Researcher: How can an antibody cover a surface where charged arginines and glutamates sit among aromatic rings that favor greasy partners? The target is the intracellular proteinase inhibitor BsuPI domain-containing protein from a Caldilineae bacterium.

Target: MGSTPIHPRYPLRASGVIQWPYPESLMNLQEIPLNFDAGPLRIERMAVHPYPDLKRLWVRIQLSAFERPPNVLLQCLDADGREVAEMLLVEWRDPYISLTMHLRNGIAGGSYTLRAELARDEELLDSKEYPFILEFREVEEASP

Starting antibody Fv: VH: DVQLQESGPGLVKPSQSLSLTCTVTGYSNEKSALWNWIRQFPGNELEWMGYITYNGYTNYNPSLKSRISITRDTSKNQFFLQLNPVTTEDTATYYCAREDWLNPGKTYWGQGTLVTVSA VL: DIKMTQSPSLMSASPGEKVTMTCSASSSIDPIYWYQQKPRSSPKPWIYLTSILLSGVPARFSGSGSGTSYSLTISSMEAEDAATYYCQQQDNSSATFGAGTKLEIK

The two are predicted to dock like this:
Amino acid sequence: MGSTPIHPRYPLRASGVIQWPYPESLMNLQEIPLNFDAGPLRIERMAVHPYPDLKRLWVRIQLSAFERPPNVLLQCLDADGREVAEMLLVEWRDPYISLTMHLRNGIAGGSYTLRAELARDEELLDSKEYPFILEFREVEEASP
Amino acid sequence: DVQLQESGPGLVKPSQSLSLTCTVTGYSNEKSALWNWIRQFPGNELEWMGYITYNGYTNYNPSLKSRISITRDTSKNQFFLQLNPVTTEDTATYYCAREDWLNPGKTYWGQGTLVTVSA
Amino acid sequence: DIKMTQSPSLMSASPGEKVTMTCSASSSIDPIYWYQQKPRSSPKPWIYLTSILLSGVPARFSGSGSGTSYSLTISSMEAEDAATYYCQQQDNSSATFGAGTKLEIK
Repeated sequence: MGSTPIHPRYPLRASGVIQWPYPESLMNLQEIPLNFDAGPLRIERMAVHPYPDLKRLWVRIQLSAFERPPNVLLQCLDADGREVAEMLLVEWRDPYISLTMHLRNGIAGGSYTLRAELARDEELLDSKEYPFILEFREVEEASP
Repeated sequence: DVQLQESGPGLVKPSQSLSLTCTVTGYSNEKSALWNWIRQFPGNELEWMGYITYNGYTNYNPSLKSRISITRDTSKNQFFLQLNPVTTEDTATYYCAREDWLNPGKTYWGQGTLVTVSA
Repeated sequence: DIKMTQSPSLMSASPGEKVTMTCSASSSIDPIYWYQQKPRSSPKPWIYLTSILLSGVPARFSGSGSGTSYSLTISSMEAEDAATYYCQQQDNSSATFGAGTKLEIK
């Protein structure tokens, strides 16, 4: 059931050049250290900030670090589960996402959900939902 | 509250390395924080240099990518800028700044430190 | 990468005058930020989400715009408003600043 950990190895020299210490004759697939993934890619945090016009959403998403970029599907769903906005980010390279989504039929004070899904190589990697009310809220000040 | 202070040599010779420290007080290392370096040239132009995150992810201005390194020491609530090599065109006031990715109104800047690059 | 262009680079206003300065982007962005900087001080966040004043910012300030064109307006200039104002965008978490508009009191 458990996965074999991949242990990245990159010795640094005084010149700052990374040199792999393994001669070719000692290499096999099970013994080659692979340094391609920083860990499971996931959605760490999300925030939704409705604009004062209540027709747009400023969306901020924090992904875990990655080397291979995912596709990111964003959907805003109303209380009945109907899609009122959608956006697809293809092979998105920045784990810190900032964008504006436009609502088709936003109702002030209504209940909505932002759903985010990460996929790579046609595999679903993570899915998170962020429920919110469509109302403008000023950003909280730093607390004393 | 969060306070940031830059420190390091104010004078650096061309072709050498610029190294600065940002010391953070009054705050723990939250996962939504971006720890930035920004510089301001003598003509007042601002340039974002890059940031580092809680888990060591870095993002650099493409114009600096061959010369910049941002690192951190979580045990001392510090993060560091290294720019190598420098020219006189790197003379600027250097700021460190904390940004909260999820709450964009919570941004804190240091006081800035002038670095002069001259022979 | 997105280029931010601010206009004018320098302007003056007498107390009580309406002041408007602009920020243009090379491609569509939404939203933007504004910073105020006084001499020997670091930039201070001033307006976020294009139009929302940070705490402590006087109500005479306003921000507007969308897409590639934005503005900051002071409805009635006061001496304390003399400063340099920067617009900023954050695309892919990179921060890009405009070159600034320096506002002086006559």

Modeller: Every structure and outcome here is computed, and none is measured. Numbering is sequential along each chain. Antibody residues are marked heavy or light, and all others are the target's. Each step is compared with the parent sequence, the best design so far.

Researcher: Heavy Trp101, in CDR-H3, lies against Arg60 and Tyr96 through Ser98, hydrogen-bonding to Arg60 and Ile61. Light Pro31 rests on Tyr51 and Trp58. Does changing heavy Trp101 to Leu and light Pro31 to Asp damage binding?

Modeller: It does; predicted binding suffers badly, and no reliable pose emerges. Leucine probably covers less surface, while aspartate puts charge against aromatic rings.

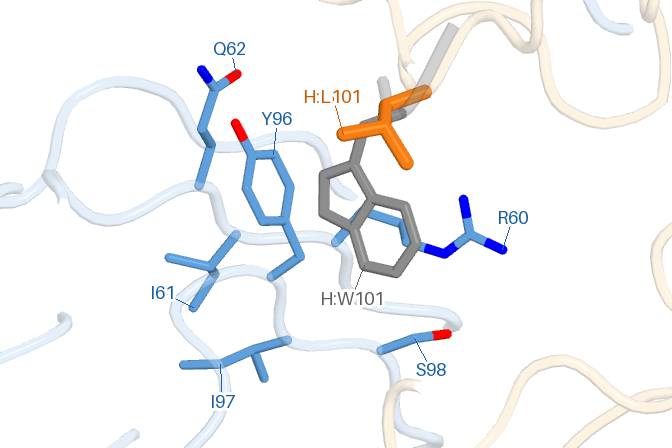
Heavy Trp101 to Leu, overlaid on the parent pose near Arg60 and Tyr96, with old side chain gray, new orange and target residues blue. Each close-up shows one of several predicted models, with close polar atoms joined by dashes; the description keeps to bonds found in a majority of the models.

Researcher: Heavy Leu34 contacts Tyr96, heavy Tyr51 grazes Asp94 and Tyr96, and light Asn92 meets Asp94. Do heavy Leu34 to Glu, heavy Tyr51 to Asn and light Asn92 to Asp give a stronger partner?

Modeller: No, a computationally equivalent one. Heavy Glu34 forms salt bridges with Arg45 and Arg60, but the other two hardly reach the target, and heavy Lys31 loses its contacts. Gains and losses may cancel.

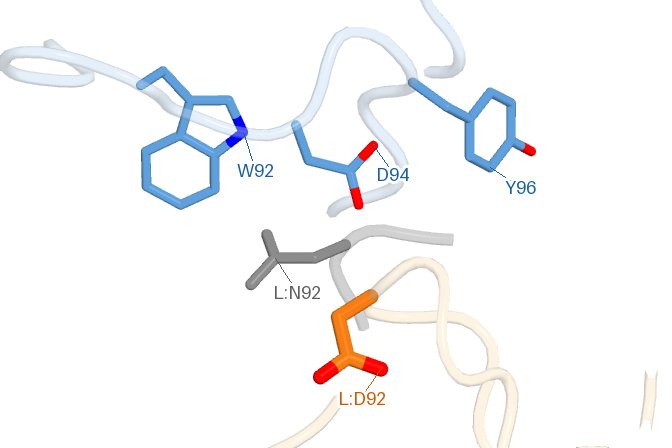
Light Asn92 to Asp near Trp92, Asp94 and Tyr96.

Researcher: Heavy Asn103 touches Val139 and bonds to Glu140's backbone; light Ser94 has no lasting contact. With heavy Asn103 to Arg, light Pro31 to Trp and light Ser94 to Tyr, does the antibody hold on more tightly?

Modeller: Seemingly not; its predicted grip loosens sharply, without a dependable pose. All three side chains grow, so crowding is plausible.

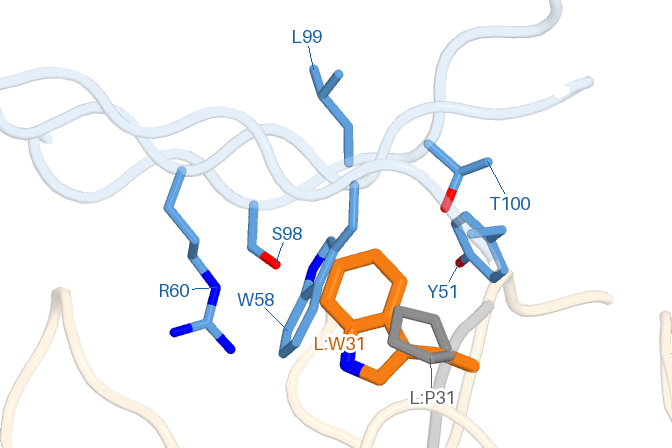
Light Pro31 to Trp, overlaid on the parent pose near Tyr51 and Trp58.

Researcher: Light Tyr48, a framework residue, lies on Val139 and bonds to its backbone; heavy Asn59 brushes Asp94. True or false: heavy Asn59 to Gln, light Tyr48 to Gln and light Ser94 to Ala weaken binding.

Modeller: True, it is predicted to be much weaker, with placement uncertain. I suspect the lost tyrosine, which supplied both packing and a hydrogen bond.

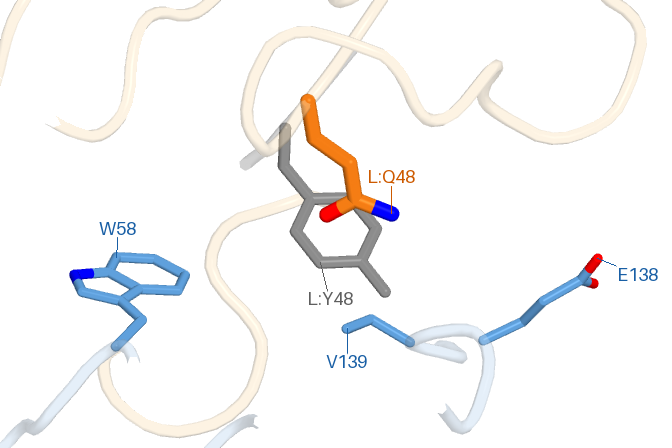
Light Tyr48 to Gln near Trp58 and Val139.

Researcher: Light Gln90 hydrogen-bonds to Arg60, which heavy Trp101 also touches. Tag heavy Trp101 to Phe with light Gln90 to Glu: better, worse or tie.

Modeller: A predicted tie. Heavy Phe101 still packs on Arg60 and Tyr96 but lacks the hydrogen bonds. Light Glu90 pairs with Arg60's charge and bonds to Ser98, perhaps compensating.

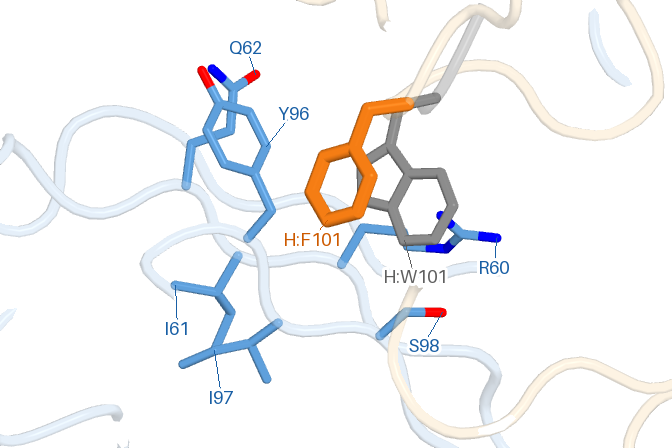
Heavy Trp101 to Phe near Arg60, Gln62 and Tyr96.

Researcher: Heavy Thr53 sits against Tyr96. Is binding better with heavy Thr53 to Lys and, beside Tyr51 and Trp58, light Pro31 to Thr?

Modeller: No, far worse in the model, with no trustworthy pose. Lysine may be too long here. Small, large and charged replacements of light Pro31 have all accompanied steep losses, hinting that its rigid ring matters.

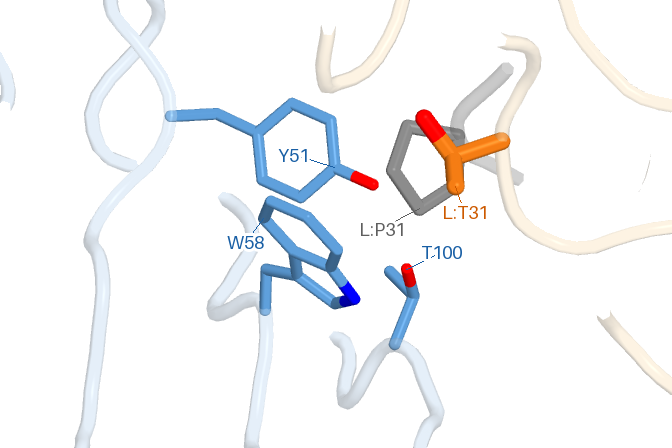
Light Pro31 to Thr, overlaid on the parent pose near Tyr51 and Trp58.

Researcher: Heavy Tyr57 covers Pro95 and Tyr96, and light Ser55 bonds to Glu141. Do heavy Tyr57 to Val, light Ser55 to Ile and, at Val139, light Tyr48 to Trp damage binding?

Modeller: They do; computed binding suffers, and the pose is uncertain. Each mutation removes a hydroxyl, and two of those bonded to the target, which may explain it.

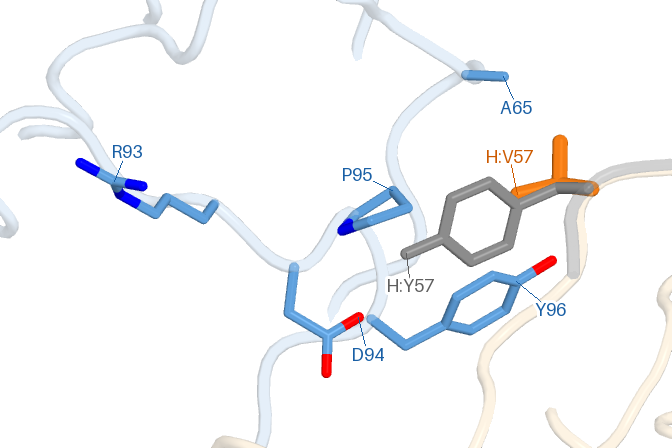
Heavy Tyr57 to Val, overlaid on the parent pose near Pro95 and Tyr96.

Researcher: Both heavy Tyr57 and heavy Trp101 touch Tyr96. Do heavy Tyr57 to Phe and heavy Trp101 to Phe make a stronger partner?

Modeller: No, a weaker one by prediction. Heavy Phe57 slips from Tyr96 toward Asp94, and heavy Phe101 loses Ser98 and the bond to Ile61. The earlier tie had both heavy Tyr57 and light Glu90, so either could account for the difference.

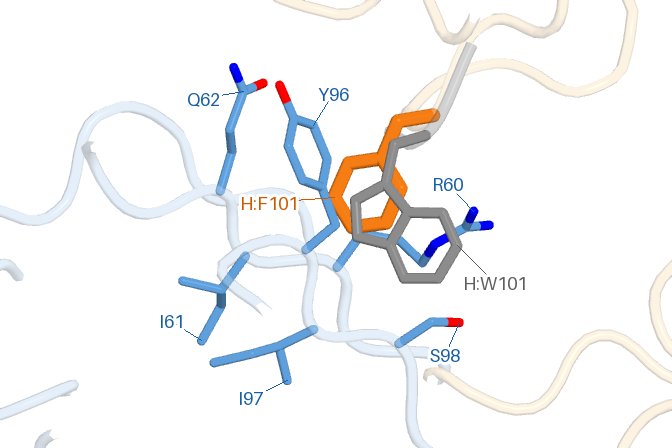
Heavy Trp101 to Phe near Arg60 and Tyr96, with the parent overlaid on the new pose.

Researcher: Light Asp30 forms a salt bridge with Arg56 and contacts Tyr51 and Thr100. Do light Asp30 to Trp and, beside Asp94, light Asn92 to Leu tighten the hold?

Modeller: Seemingly not; the modelled grip loosens greatly, and no pose is convincing. Tryptophan cannot balance Arg56's charge, a likely cost.

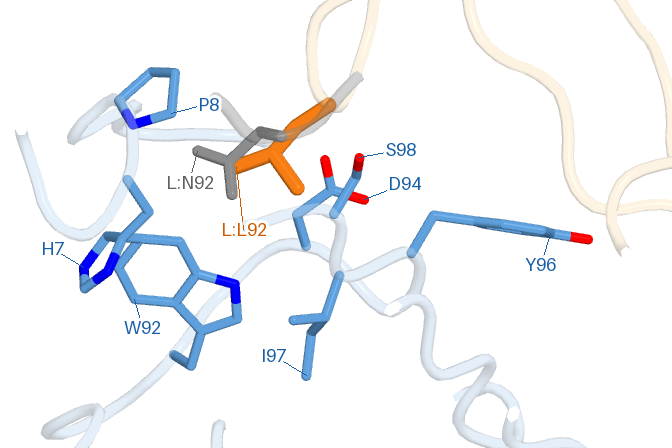
Light Asn92 to Leu near Trp92, Asp94 and Tyr96.

Researcher: Light Leu49 nestles against Tyr51 and Trp58. True or false: light Leu49 to Ile and, at Glu141, light Ser55 to Ile weaken binding.

Modeller: True, expected binding falls steeply, with no clear pose. Isoleucine branches nearer the backbone than leucine and may fit those rings poorly; it also cannot replace serine's hydrogen bond.

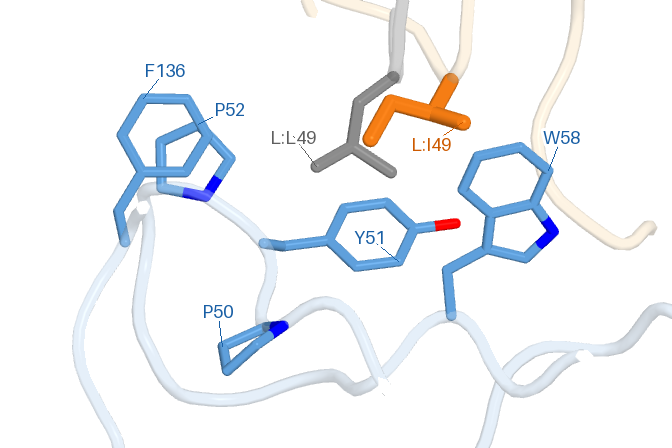
Light Leu49 to Ile near Tyr51 and Trp58.

Researcher: Heavy Ser32 skims Gln62. Tag heavy Ser32 to Ile with heavy Tyr57 to His, over Pro95 and Tyr96: better, worse or tie.

Modeller: Much worse, the model predicts, and the pose is unresolved. Histidine, like valine and phenylalanine, may lack tyrosine's reach, though the bulkier heavy Ile32 could contribute.

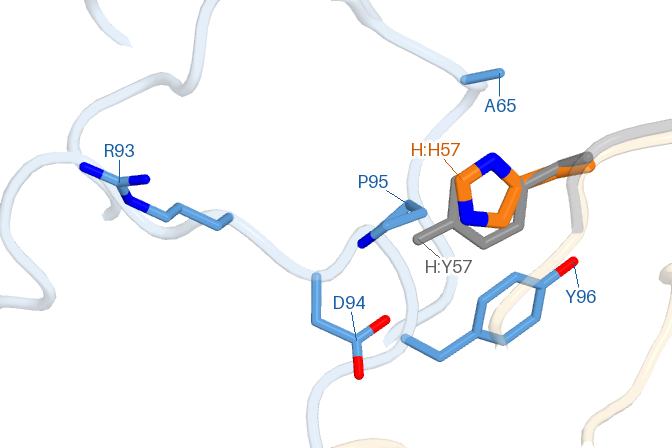
Heavy Tyr57 to His, overlaid on the parent pose near Pro95 and Tyr96.

Researcher: Light Ile52 touches Pro52 and Phe136, and light Ser93 bonds through its backbone to Asp94. Is binding better with light Ile52 to Val, light Ser93 to Leu and, against Tyr96, heavy Thr53 to Ser?

Modeller: Yes, predicted binding is better, and all three enter the parent sequence. Heavy Ser53 adds a hydrogen bond to Tyr96, light Val52 keeps both neighbors, and light Leu93 packs on Asp94. The shifted pose also takes heavy Lys31 off Arg45, possibly easing repulsion. No mutation earns the credit alone.

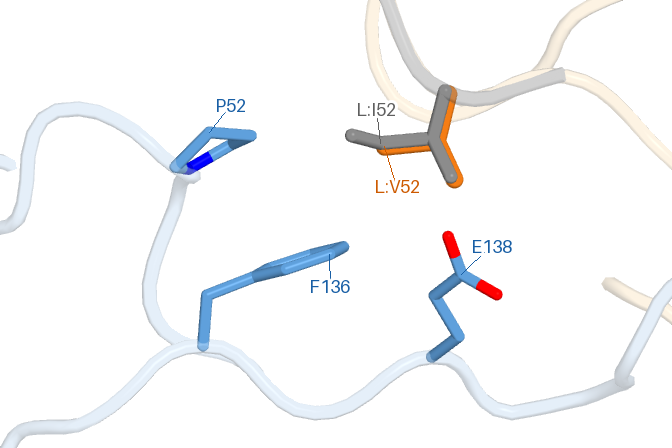
Light Ile52 to Val near Pro52 and Phe136, with the parent overlaid on the new pose.

Researcher: Heavy Trp101 still meets Arg60, and light Tyr48 meets Val139. Do heavy Trp101 to Tyr and light Tyr48 to Arg damage binding?

Modeller: They do; computed binding suffers severely, with no credible pose. Since phenylalanine was once tolerated at heavy 101, I lean toward blaming the arginine beside nonpolar Val139.

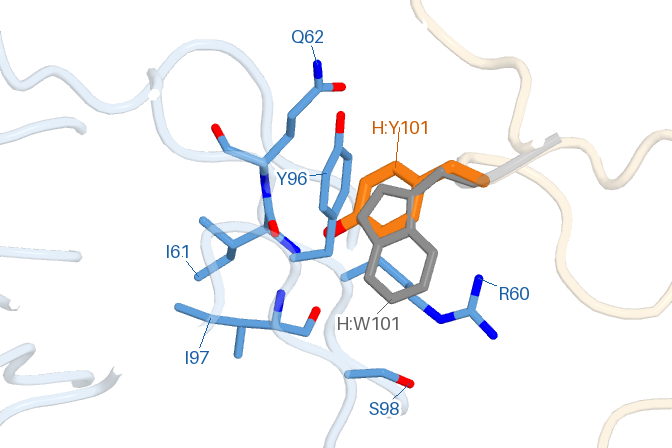
Heavy Trp101 to Tyr, overlaid on the parent pose near Arg60 and Tyr96.

Researcher: Heavy Leu102 contacts Arg45 and His49, while heavy Pro104 lies on Trp58 and Val139. Do heavy Leu102 to Ser, heavy Pro104 to Asp and light Tyr48 to Val, also at Val139, give a stronger partner?

Modeller: No, a weaker one in the prediction. Heavy Asp104 bonds to His49 but leaves Trp58, heavy Ser102 only grazes Arg60, and light Val48 loses contact. Packing on Tyr96 thins too. New polar contacts apparently cannot repay the lost packing.

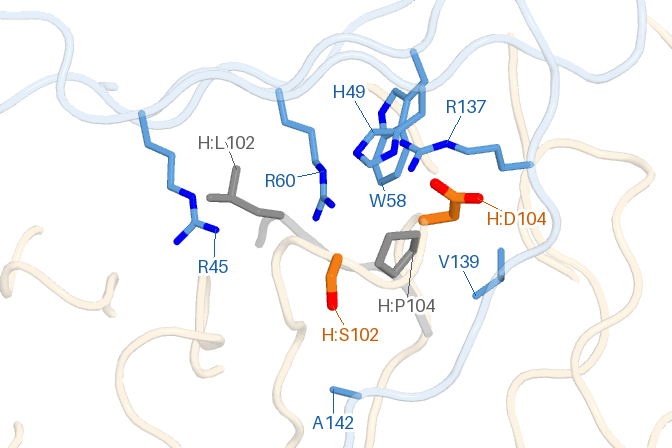
Heavy Pro104 to Asp and heavy Leu102 to Ser near Arg45, His49, Trp58 and Val139.

Researcher: Heavy Glu99 brushes Arg60, and heavy Gly105 brushes Val139 and Glu140. Do heavy Glu99 to Tyr and heavy Gly105 to Asn tighten the hold?

Modeller: Seemingly yes; predicted binding improves, and both are kept. Neither makes firm target contact, so the contacts give no direct explanation. They may reshape CDR-H3: heavy Trp101 trades packing on Ile97 and Ser98 for Ile61 and Gln62, and heavy Leu102's backbone bond moves from His49 to Arg60.

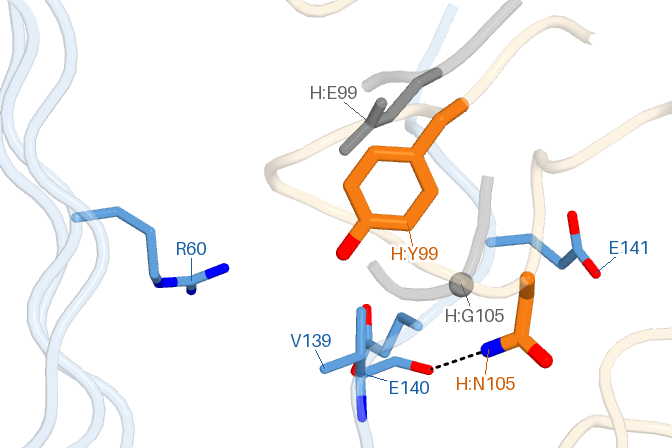
Heavy Gly105 to Asn and heavy Glu99 to Tyr near Arg60, Val139 and Glu140.

Researcher: Which design is best overall?

Modeller: This last one, with heavy Ser53, Tyr99 and Asn105 and light Val52 and Leu93. It is predicted to bind far better than the start, with moderate confidence in the interface.

Final sequence: VH: DVQLQESGPGLVKPSQSLSLTCTVTGYSNEKSALWNWIRQFPGNELEWMGYISYNGYTNYNPSLKSRISITRDTSKNQFFLQLNPVTTEDTATYYCARYDWLNPNKTYWGQGTLVTVSA VL: DIKMTQSPSLMSASPGEKVTMTCSASSSIDPIYWYQQKPRSSPKPWIYLTSVLLSGVPARFSGSGSGTSYSLTISSMEAEDAATYYCQQQDNLSATFGAGTKLEIK

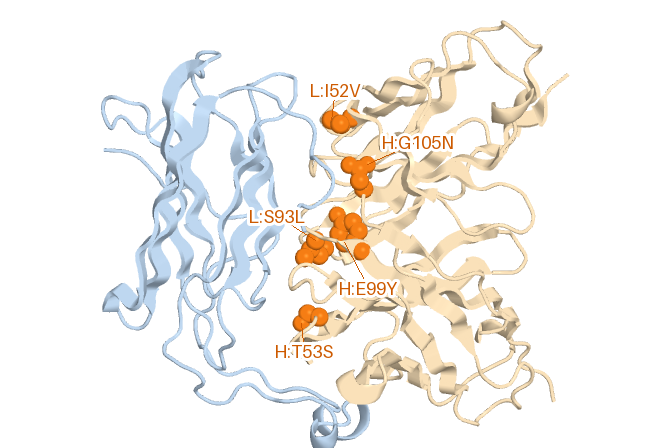
The final complex, target pale blue and antibody pale orange, with changed side chains as orange spheres.

Researcher: What does this target want from a binder?

Modeller: The predictions favor a broad aromatic ring at heavy 101 against Arg60, and tyrosine at heavy 57 with a small hydroxyl-bearing residue at heavy 53 for Tyr96. They favor compact nonpolar packing on Tyr51 and Trp58 from light Pro31, light Leu49 and heavy Pro104, plus heavy Leu102 against Arg45. Light Tyr48 suits Val139, and acidic light Asp30 suits Arg56.

They disfavor replacing those prolines or tyrosines, putting charge or extra bulk against the target's rings, and trading packing for polar contacts. Every mutation came with others, so these preferences remain inferences.